Designing an antibody against a Kluyveromyces glutaredoxin-like protein

A phenylalanine on a target loop sat at the heart of this site, its ring surrounded by side chains from both the heavy chain (HC) and light chain (LC) of an antibody Fv. All structures and binding changes described here were computed, and none was measured in the lab.

The target was a Kluyveromyces glutaredoxin-like protein: MFRNIRKFHSSKILYNISDVQLTLFSKQQCGLCDTAKSVMDQVLQKPDFKDCKYKVVDIMDPENKQWFDKYCFDVPVLHAHNIDNASEGKVEKLFHRFDEKKVQDLVVKIK

The starting antibody was: VH: DVQLQQSGAELVRPGASVKLSCKASGYTFTDYAIHWVKQTPVHGLEWIGAIFPDTGLNAYSQKFKGKATKTADKSSSTAYMELRSLTSEDSAVYYCTIYYIYEGGLGYWGQGTLVTVSS VL: DIVMTQSPKSMSMSVGERVTLSCKASENLYFKLSWYQQKPEQSPKLLIYGISNRHTGVPDRFTGSGSATDFTLTLSSVQAEDLADYYCGQSIDSQLTFGAGTKLELK

The predicted pose of the binder on its target:
Amino acid sequence: MFRNIRKFHSSKILYNISDVQLTLFSKQQCGLCDTAKSVMDQVLQKPDFKDCKYKVVDIMDPENKQWFDKYCFDVPVLHAHNIDNASEGKVEKLFHRFDEKKVQDLVVKIK
Amino acid sequence: DVQLQQSGAELVRPGASVKLSCKASGYTFTDYAIHWVKQTPVHGLEWIGAIFPDTGLNAYSQKFKGKATKTADKSSSTAYMELRSLTSEDSAVYYCTIYYIYEGGLGYWGQGTLVTVSS
Amino acid sequence: DIVMTQSPKSMSMSVGERVTLSCKASENLYFKLSWYQQKPEQSPKLLIYGISNRHTGVPDRFTGSGSATDFTLTLSSVQAEDLADYYCGQSIDSQLTFGAGTKLELK
């Protein structure tokens, strides 16, 4: 993927990368969660993916009860969606074990 | 070896409460949630809920939210479930079990505790 | 709640026969389908997790398969020690529900 493609404001390609929200649901004392965080760091260092929005949600935090209720047996879980559309049917998901390629493929689907 | 040793059978009266115990050994107690499952001939296997011993947080089935209270004692590696306001419908075998996140199922089970509620 | 429907309710088999048990879900389970075995007077035991992965110590005559809403447990050659009740279970959204079970009996 060429860096210049994003500068030309292609209505499909450039918008989708900067419009992608990535959310990692995790908890402390979770080896797979630590591995997933490392994978996310590596993906987001790459030029083609560095502009994705990224946050980590600790599901054990009381303010995140809805995510605890949904994912307490499944962390790590990675969501990808367009920042303008987080409806359940538009959210792409990865569970437990995923590598850089799986994350990159997930992001490309959002476009 | 992973073991879950449950407390003995209980014969209780309607309206009373009972507290069941599940002592864990063979692994780090705070690494896994302890789940509770009810078994009756009529309803089969029913999931009650789980507790995360490291935080004390509970996951629960809505059916059992007002019936069952789950706690854990890290110092004794023991999980507890208290059933309140007992009726004959609470007569069952109750299991404690571990959800094994890497395997995605209830991988290790206690021997079960028979609770009989009789008038 | 996700409803799990198992069939048949019971089955009589001879040793060495191939057995297929069905489990159908009211919603897509993705990978979150497990199978359990319960022998008389015993606790349930995990057989299969993630649709098709055998739990430690489970003989390779047990095979899980399926996708989305339709799942099967296959015993390639039934043994006498396989006489038990078999349950499927799901864990979507961290809520567990189980099927009503299939009883496997020896002729």

Numbering runs sequentially along each chain, without an antibody scheme. Residues marked HC or LC are the binder's; unmarked ones, such as that central Phe73, are the target's. Each step was compared with the incumbent, the best design up to then.

The first step put phenylalanine in place of HC Tyr102, valine in place of LC Phe31 and threonine in place of LC Ser94. Predicted binding went down. No reliable pose emerged, leaving only the old contacts to reason from. LC Ser94 had hydrogen-bonded to the backbone of Lys70, Cys72 and Phe73, where an added methyl might crowd it. Valine may also have been too short to replace the ring against Phe95 and His96.

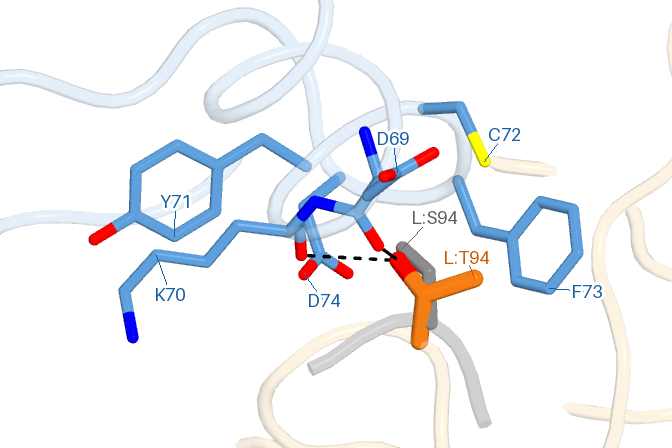
Threonine in place of LC Ser94 near Lys70, Cys72 and Phe73, with the old side chain gray, the new one orange and target residues blue. The close-ups each come from a single predicted structure, whose polar contacts are dashed; the description keeps to bonds found in a majority of the models.

Next came tyrosine in place of HC Phe52, methionine in place of HC Leu57 and lysine in place of HC Tyr102. The expected affinity trailed the incumbent's, and the placement was uncertain. HC Phe52 and HC Leu57 had shared a greasy patch at Met60 and Phe68, which might suit a hydroxyl or a more flexible chain poorly.

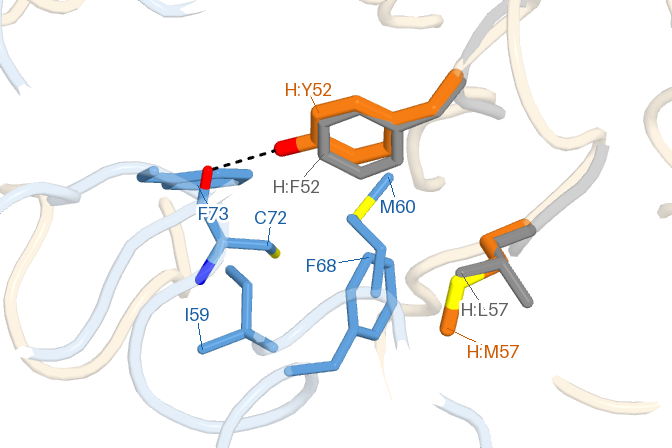
Tyrosine in place of HC Phe52 and methionine in place of HC Leu57, with Met60, Phe68 and Phe73.

With lysine in place of HC Tyr102 and tyrosine in place of LC Phe31, the modelled interaction was disfavoured, again without a trustworthy pose. HC Tyr102 had rested on Leu32, near Arg97, plausibly an awkward spot for positive charge, though neither swap was tested alone.

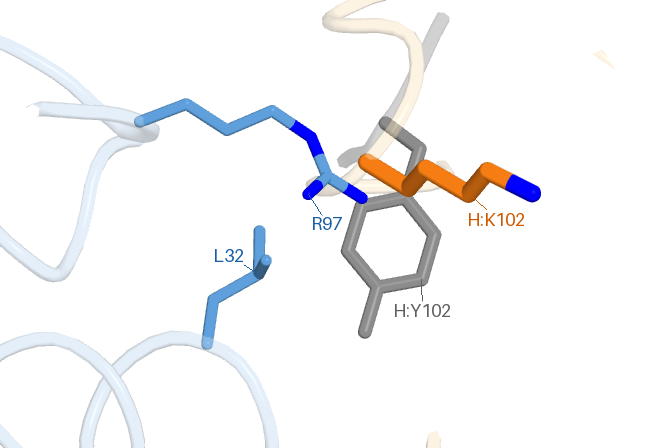
Lysine in place of HC Tyr102, beside Leu32 and Arg97.

With phenylalanine in place of HC Asp31, alanine in place of HC Tyr102 and serine in place of HC Gly104, the binder was predicted to hold the target more firmly. This became the incumbent. The new ring lay against Gln29, where aspartate had made no lasting contact, while HC Thr30 gained a hydrogen bond to Gln29 and HC Thr55 reached Met60. The alanine only brushed Leu32 and Arg97, and the serine His96. Those additions apparently outweighed the loss of LC Asp93's packing and LC Ser94's backbone-to-backbone bond with Lys70.

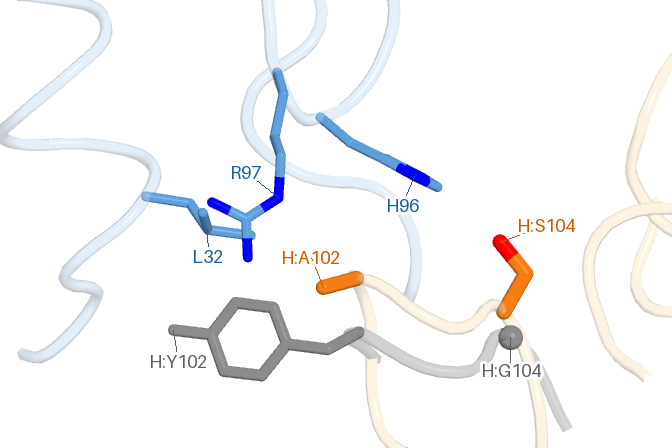
Alanine in place of HC Tyr102 and serine in place of HC Gly104, near Leu32, His96 and Arg97.

Valine in place of HC Thr30, leucine in place of HC Ala59 and glutamate in place of LC Asp93 together reduced predicted binding. Leucine pressed more fully against Phe68, Cys72 and Phe73, and glutamate kept the salt bridge to Lys70. But valine, shaped like threonine without its hydroxyl, gave up the bond to Gln29, and HC Ile101 slipped off Asp74. Extra packing seemingly did not compensate.

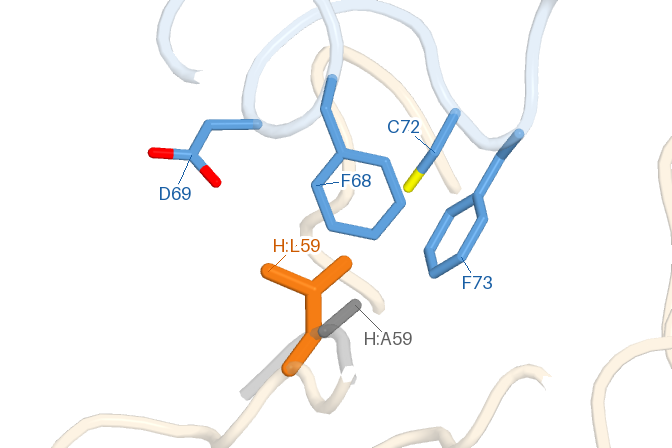
Leucine in place of HC Ala59, with Phe68, Cys72 and Phe73.

For leucine in place of HC Phe31 and valine in place of LC Ile92, computed binding was up, and both swaps were carried forward. Leucine lay against Gln29 as the ring had, and LC position 92 had no consistent target contact before or after. The contacts did not explain the gain.

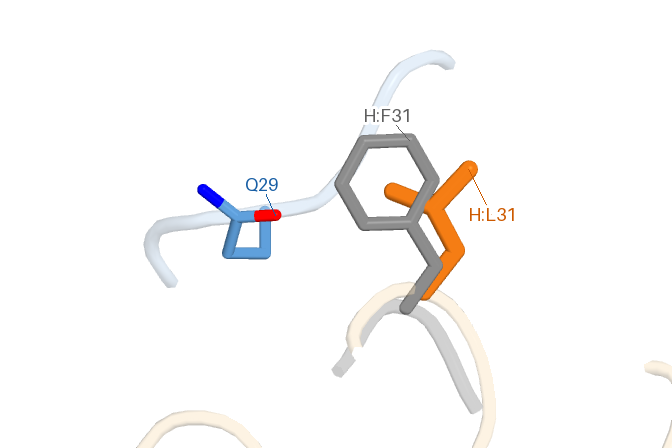
Leucine in place of HC Phe31, beside Gln29.

When valine went in place of HC Leu31, tyrosine in place of HC His35 and aspartate in place of HC Leu57, predicted binding fell sharply and no dependable pose remained. Tyrosine may have overfilled the histidine's space beside Phe73, and aspartate would have brought a charge to the nonpolar Met60 and Phe68.

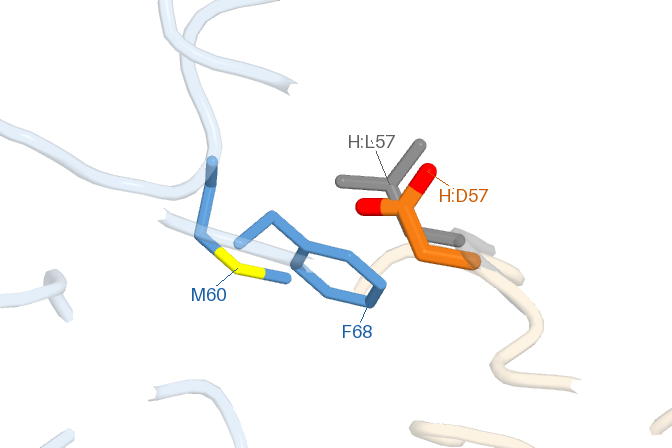
Aspartate in place of HC Leu57, near Met60 and Phe68.

With serine in place of HC Leu57 and proline in place of LC Asp93, the expected affinity lagged far behind the incumbent's. The complex could not be placed with confidence. Small, polar serine would cover little of Met60 and Phe68. Proline could not form the Lys70 salt bridge and might have bent the loop carrying LC Ser94.

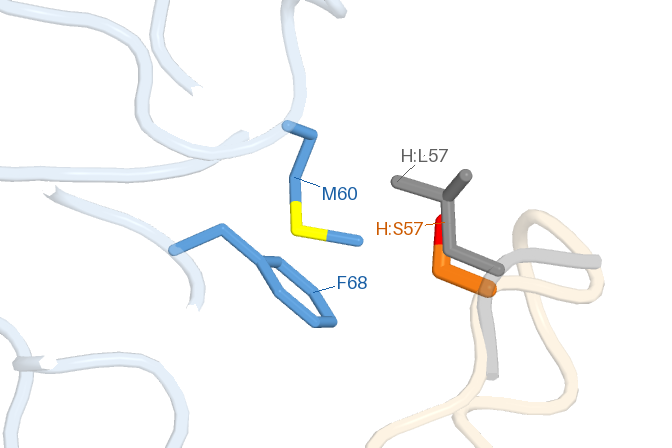
Serine in place of HC Leu57, near Met60 and Phe68.

Under lysine in place of HC Asn58 and arginine in place of HC Tyr99, the computed interaction was less favourable. Lysine, like asparagine, only skimmed Phe68. Arginine hardly reached Phe73, where tyrosine had packed, and HC Ile101 came away from Phe73, Asp74 and Val75. HC Glu103 gained a salt bridge to Arg97, but the loosened centre probably mattered more.

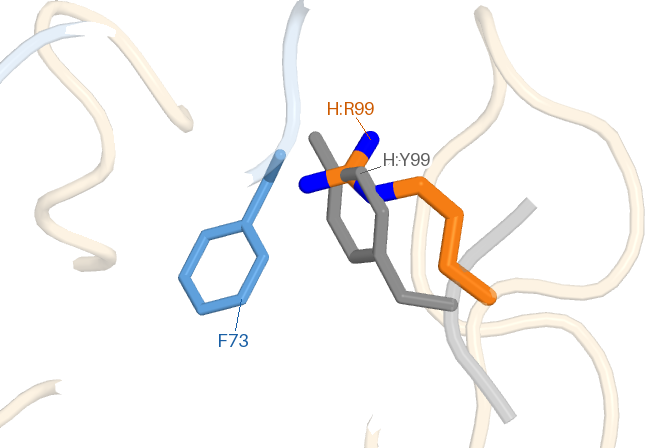
Arginine in place of HC Tyr99, beside Phe73.

With phenylalanine in place of HC Leu31, phenylalanine in place of HC Tyr99 and valine in place of HC Ile101, the modelled grip was firmer, making this the incumbent. HC Phe31 reached Gly31 as well as Gln29, and HC Phe99 kept a ring against Phe73. Valine gave up isoleucine's contacts with Phe73 and Val75, kept Asp74 and His96, and added Leu32 and a backbone hydrogen bond to His96. The loop may have seated better, but no single swap could be credited.

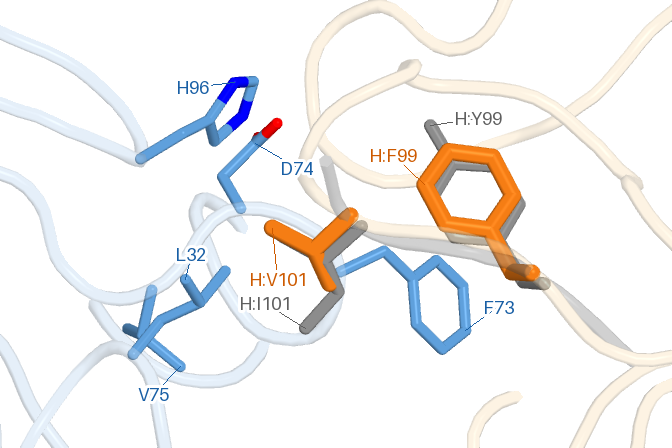
Valine in place of HC Ile101 and phenylalanine in place of HC Tyr99, with Leu32, Phe73, Asp74 and His96.

What leucine in place of LC Phe31 and valine in place of LC Asp93 did was greatly reduce predicted binding. Leucine lost the ring's hold on Phe95 and His96, while valine touched Lys70 but could not pair with its charge. A new salt bridge from HC Asp54 to Lys27 apparently fell well short of replacing these light-chain anchors.

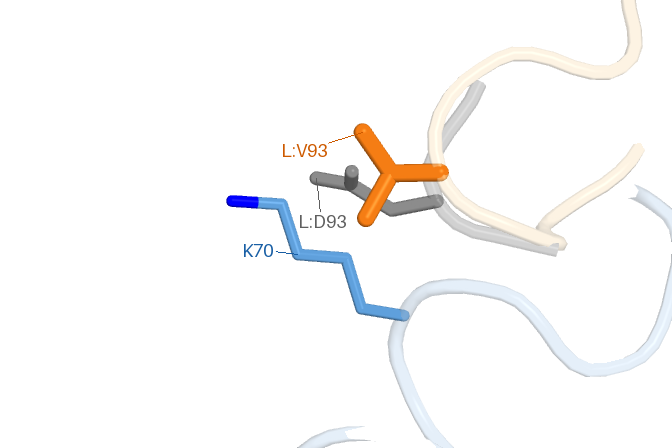
Valine in place of LC Asp93, beside Lys70.

For tryptophan in place of HC Thr30 and glutamate in place of LC Asp93, computed binding was down steeply. Tryptophan lost threonine's hydrogen bond and packing with Gln29, and other heavy-chain contacts with Lys27, Gln29 and Leu32 disappeared. Glutamate bridged to Lys70 and Lys93 but approached the like-charged Glu88. Since the light chain gained contacts at Phe95 and His96, the antibody may have tilted away from the Gln29 side.

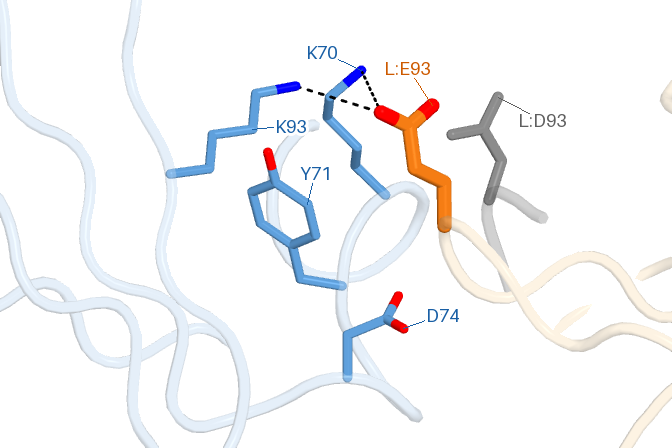
Glutamate in place of LC Asp93, with Lys70, Asp74 and Lys93.

With isoleucine in place of HC Val101 and glutamine in place of HC Ala102, predicted binding dropped. Isoleucine kept the backbone bond to His96 but traded Leu32 for Phe73. Glutamine, like alanine, merely grazed Leu32, His96 and Arg97. Losing Leu32 may have mattered, though the contacts changed little.

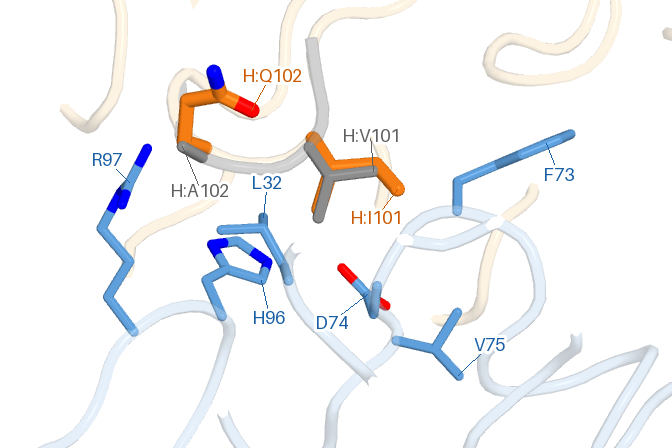
Isoleucine in place of HC Val101 and glutamine in place of HC Ala102, near Leu32, Phe73 and His96.

The affinity expected from methionine in place of HC Phe31, phenylalanine in place of HC Ala59 and phenylalanine in place of HC Val101 was far below the incumbent's. No convincing pose was found. Two large rings had replaced small side chains lying against Phe73 and Asp74, so crowding was a likely cause.

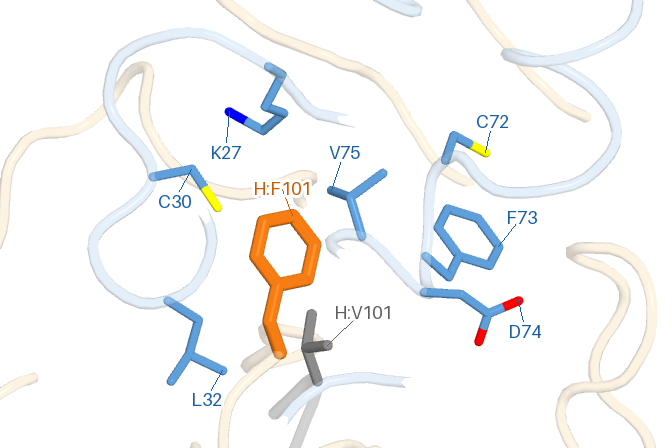
Phenylalanine in place of HC Val101, with Leu32, Phe73, Asp74 and Val75.

Aspartate in place of HC Phe31 and glutamine in place of HC Val101 disfavoured the modelled interaction. Aspartate let go of Gln29 and Gly31. Glutamine kept the His96 bond and added one to the backbone of Val75, but lost valine's packing on Leu32, Asp74 and His96. A polar contact seemed a poor exchange for that close fit.

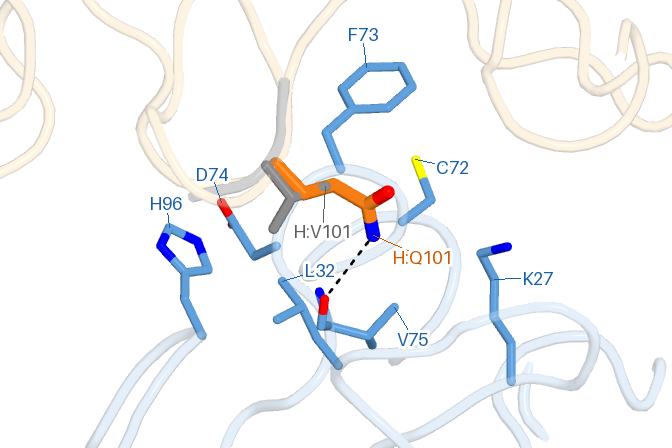
Glutamine in place of HC Val101, near Leu32, Val75 and His96.

With tryptophan in place of HC Phe52 and asparagine in place of HC Ala102, the binder was predicted to hold less firmly. Tryptophan met the same residues as phenylalanine (Lys27, Met60, Phe68, Cys72 and Phe73), and asparagine stayed as peripheral as alanine. However, HC Ala50 and HC Ala59 lost their packing on Phe73, suggesting that the larger ring disturbed the pocket.

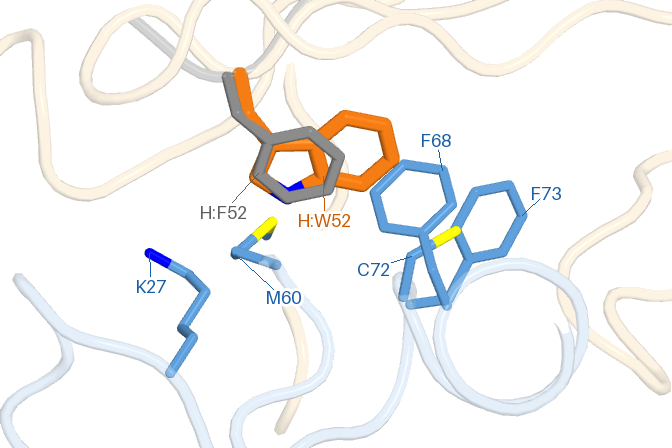
Tryptophan in place of HC Phe52, with Lys27, Met60, Phe68 and Phe73.

Leucine in place of HC Phe31, glycine in place of HC Asp54 and methionine in place of HC Ser104 lowered predicted binding. Methionine settled against His96, but leucine missed Gly31 and glycine abandoned Gln29. Other heavy-chain packing on Lys27, Gln29 and Leu32 also lapsed, so thinner coverage of that edge was the probable cost.

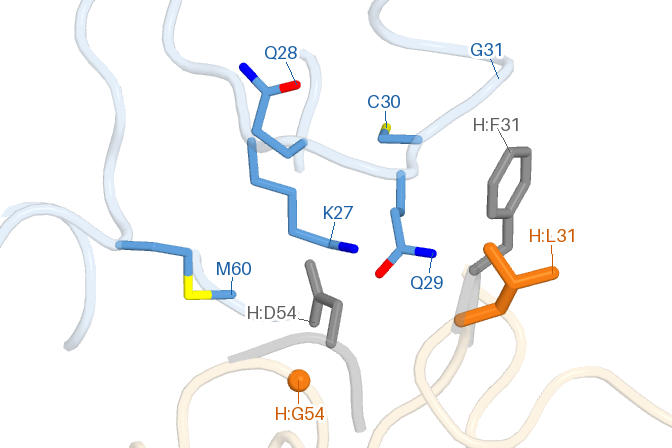
Leucine in place of HC Phe31 and glycine in place of HC Asp54, near Lys27, Gln29 and Gly31.

The best design overall came from the tenth step and differed from the start by HC Phe31, HC Phe99, HC Val101, HC Ala102, HC Ser104 and LC Val92. It was predicted to bind far better than the starting antibody, with moderate confidence in the interface.

Its sequence was: VH: DVQLQQSGAELVRPGASVKLSCKASGYTFTFYAIHWVKQTPVHGLEWIGAIFPDTGLNAYSQKFKGKATKTADKSSSTAYMELRSLTSEDSAVYYCTIFYVAESGLGYWGQGTLVTVSS VL: DIVMTQSPKSMSMSVGERVTLSCKASENLYFKLSWYQQKPEQSPKLLIYGISNRHTGVPDRFTGSGSATDFTLTLSSVQAEDLADYYCGQSVDSQLTFGAGTKLELK

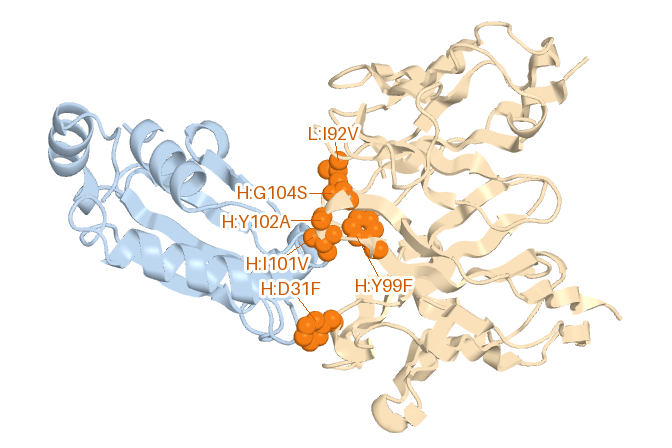
The final complex, with the target pale blue, the binder pale orange and side chains that differ from the start as orange spheres.

Because swaps always came in groups, the preferences at single positions remain inferences. The predictions favoured a snug, largely nonpolar pocket for Phe73, built from HC His35, HC Trp47, HC Ala50, HC Phe52, HC Ala59, HC Phe99 and LC Leu96, with HC Leu57 covering Met60 and Phe68. At Gln29 they favoured HC Thr30's hydroxyl, HC Asp54's packing and a sizeable hydrophobe at HC position 31. Compact HC Val101 fitted among Leu32, Asp74 and His96, with a small alanine next to it.

On the light chain, the predictions favoured LC Phe31 against Phe95 and His96, LC Ser94 bonding to the target backbone, and salt bridges from LC Lys32 to Asp74 and LC Asp93 to Lys70. They argued against extra bulk or charge around Phe73, polar side chains at HC position 57, and new peripheral contacts bought by loosening the Gln29 edge.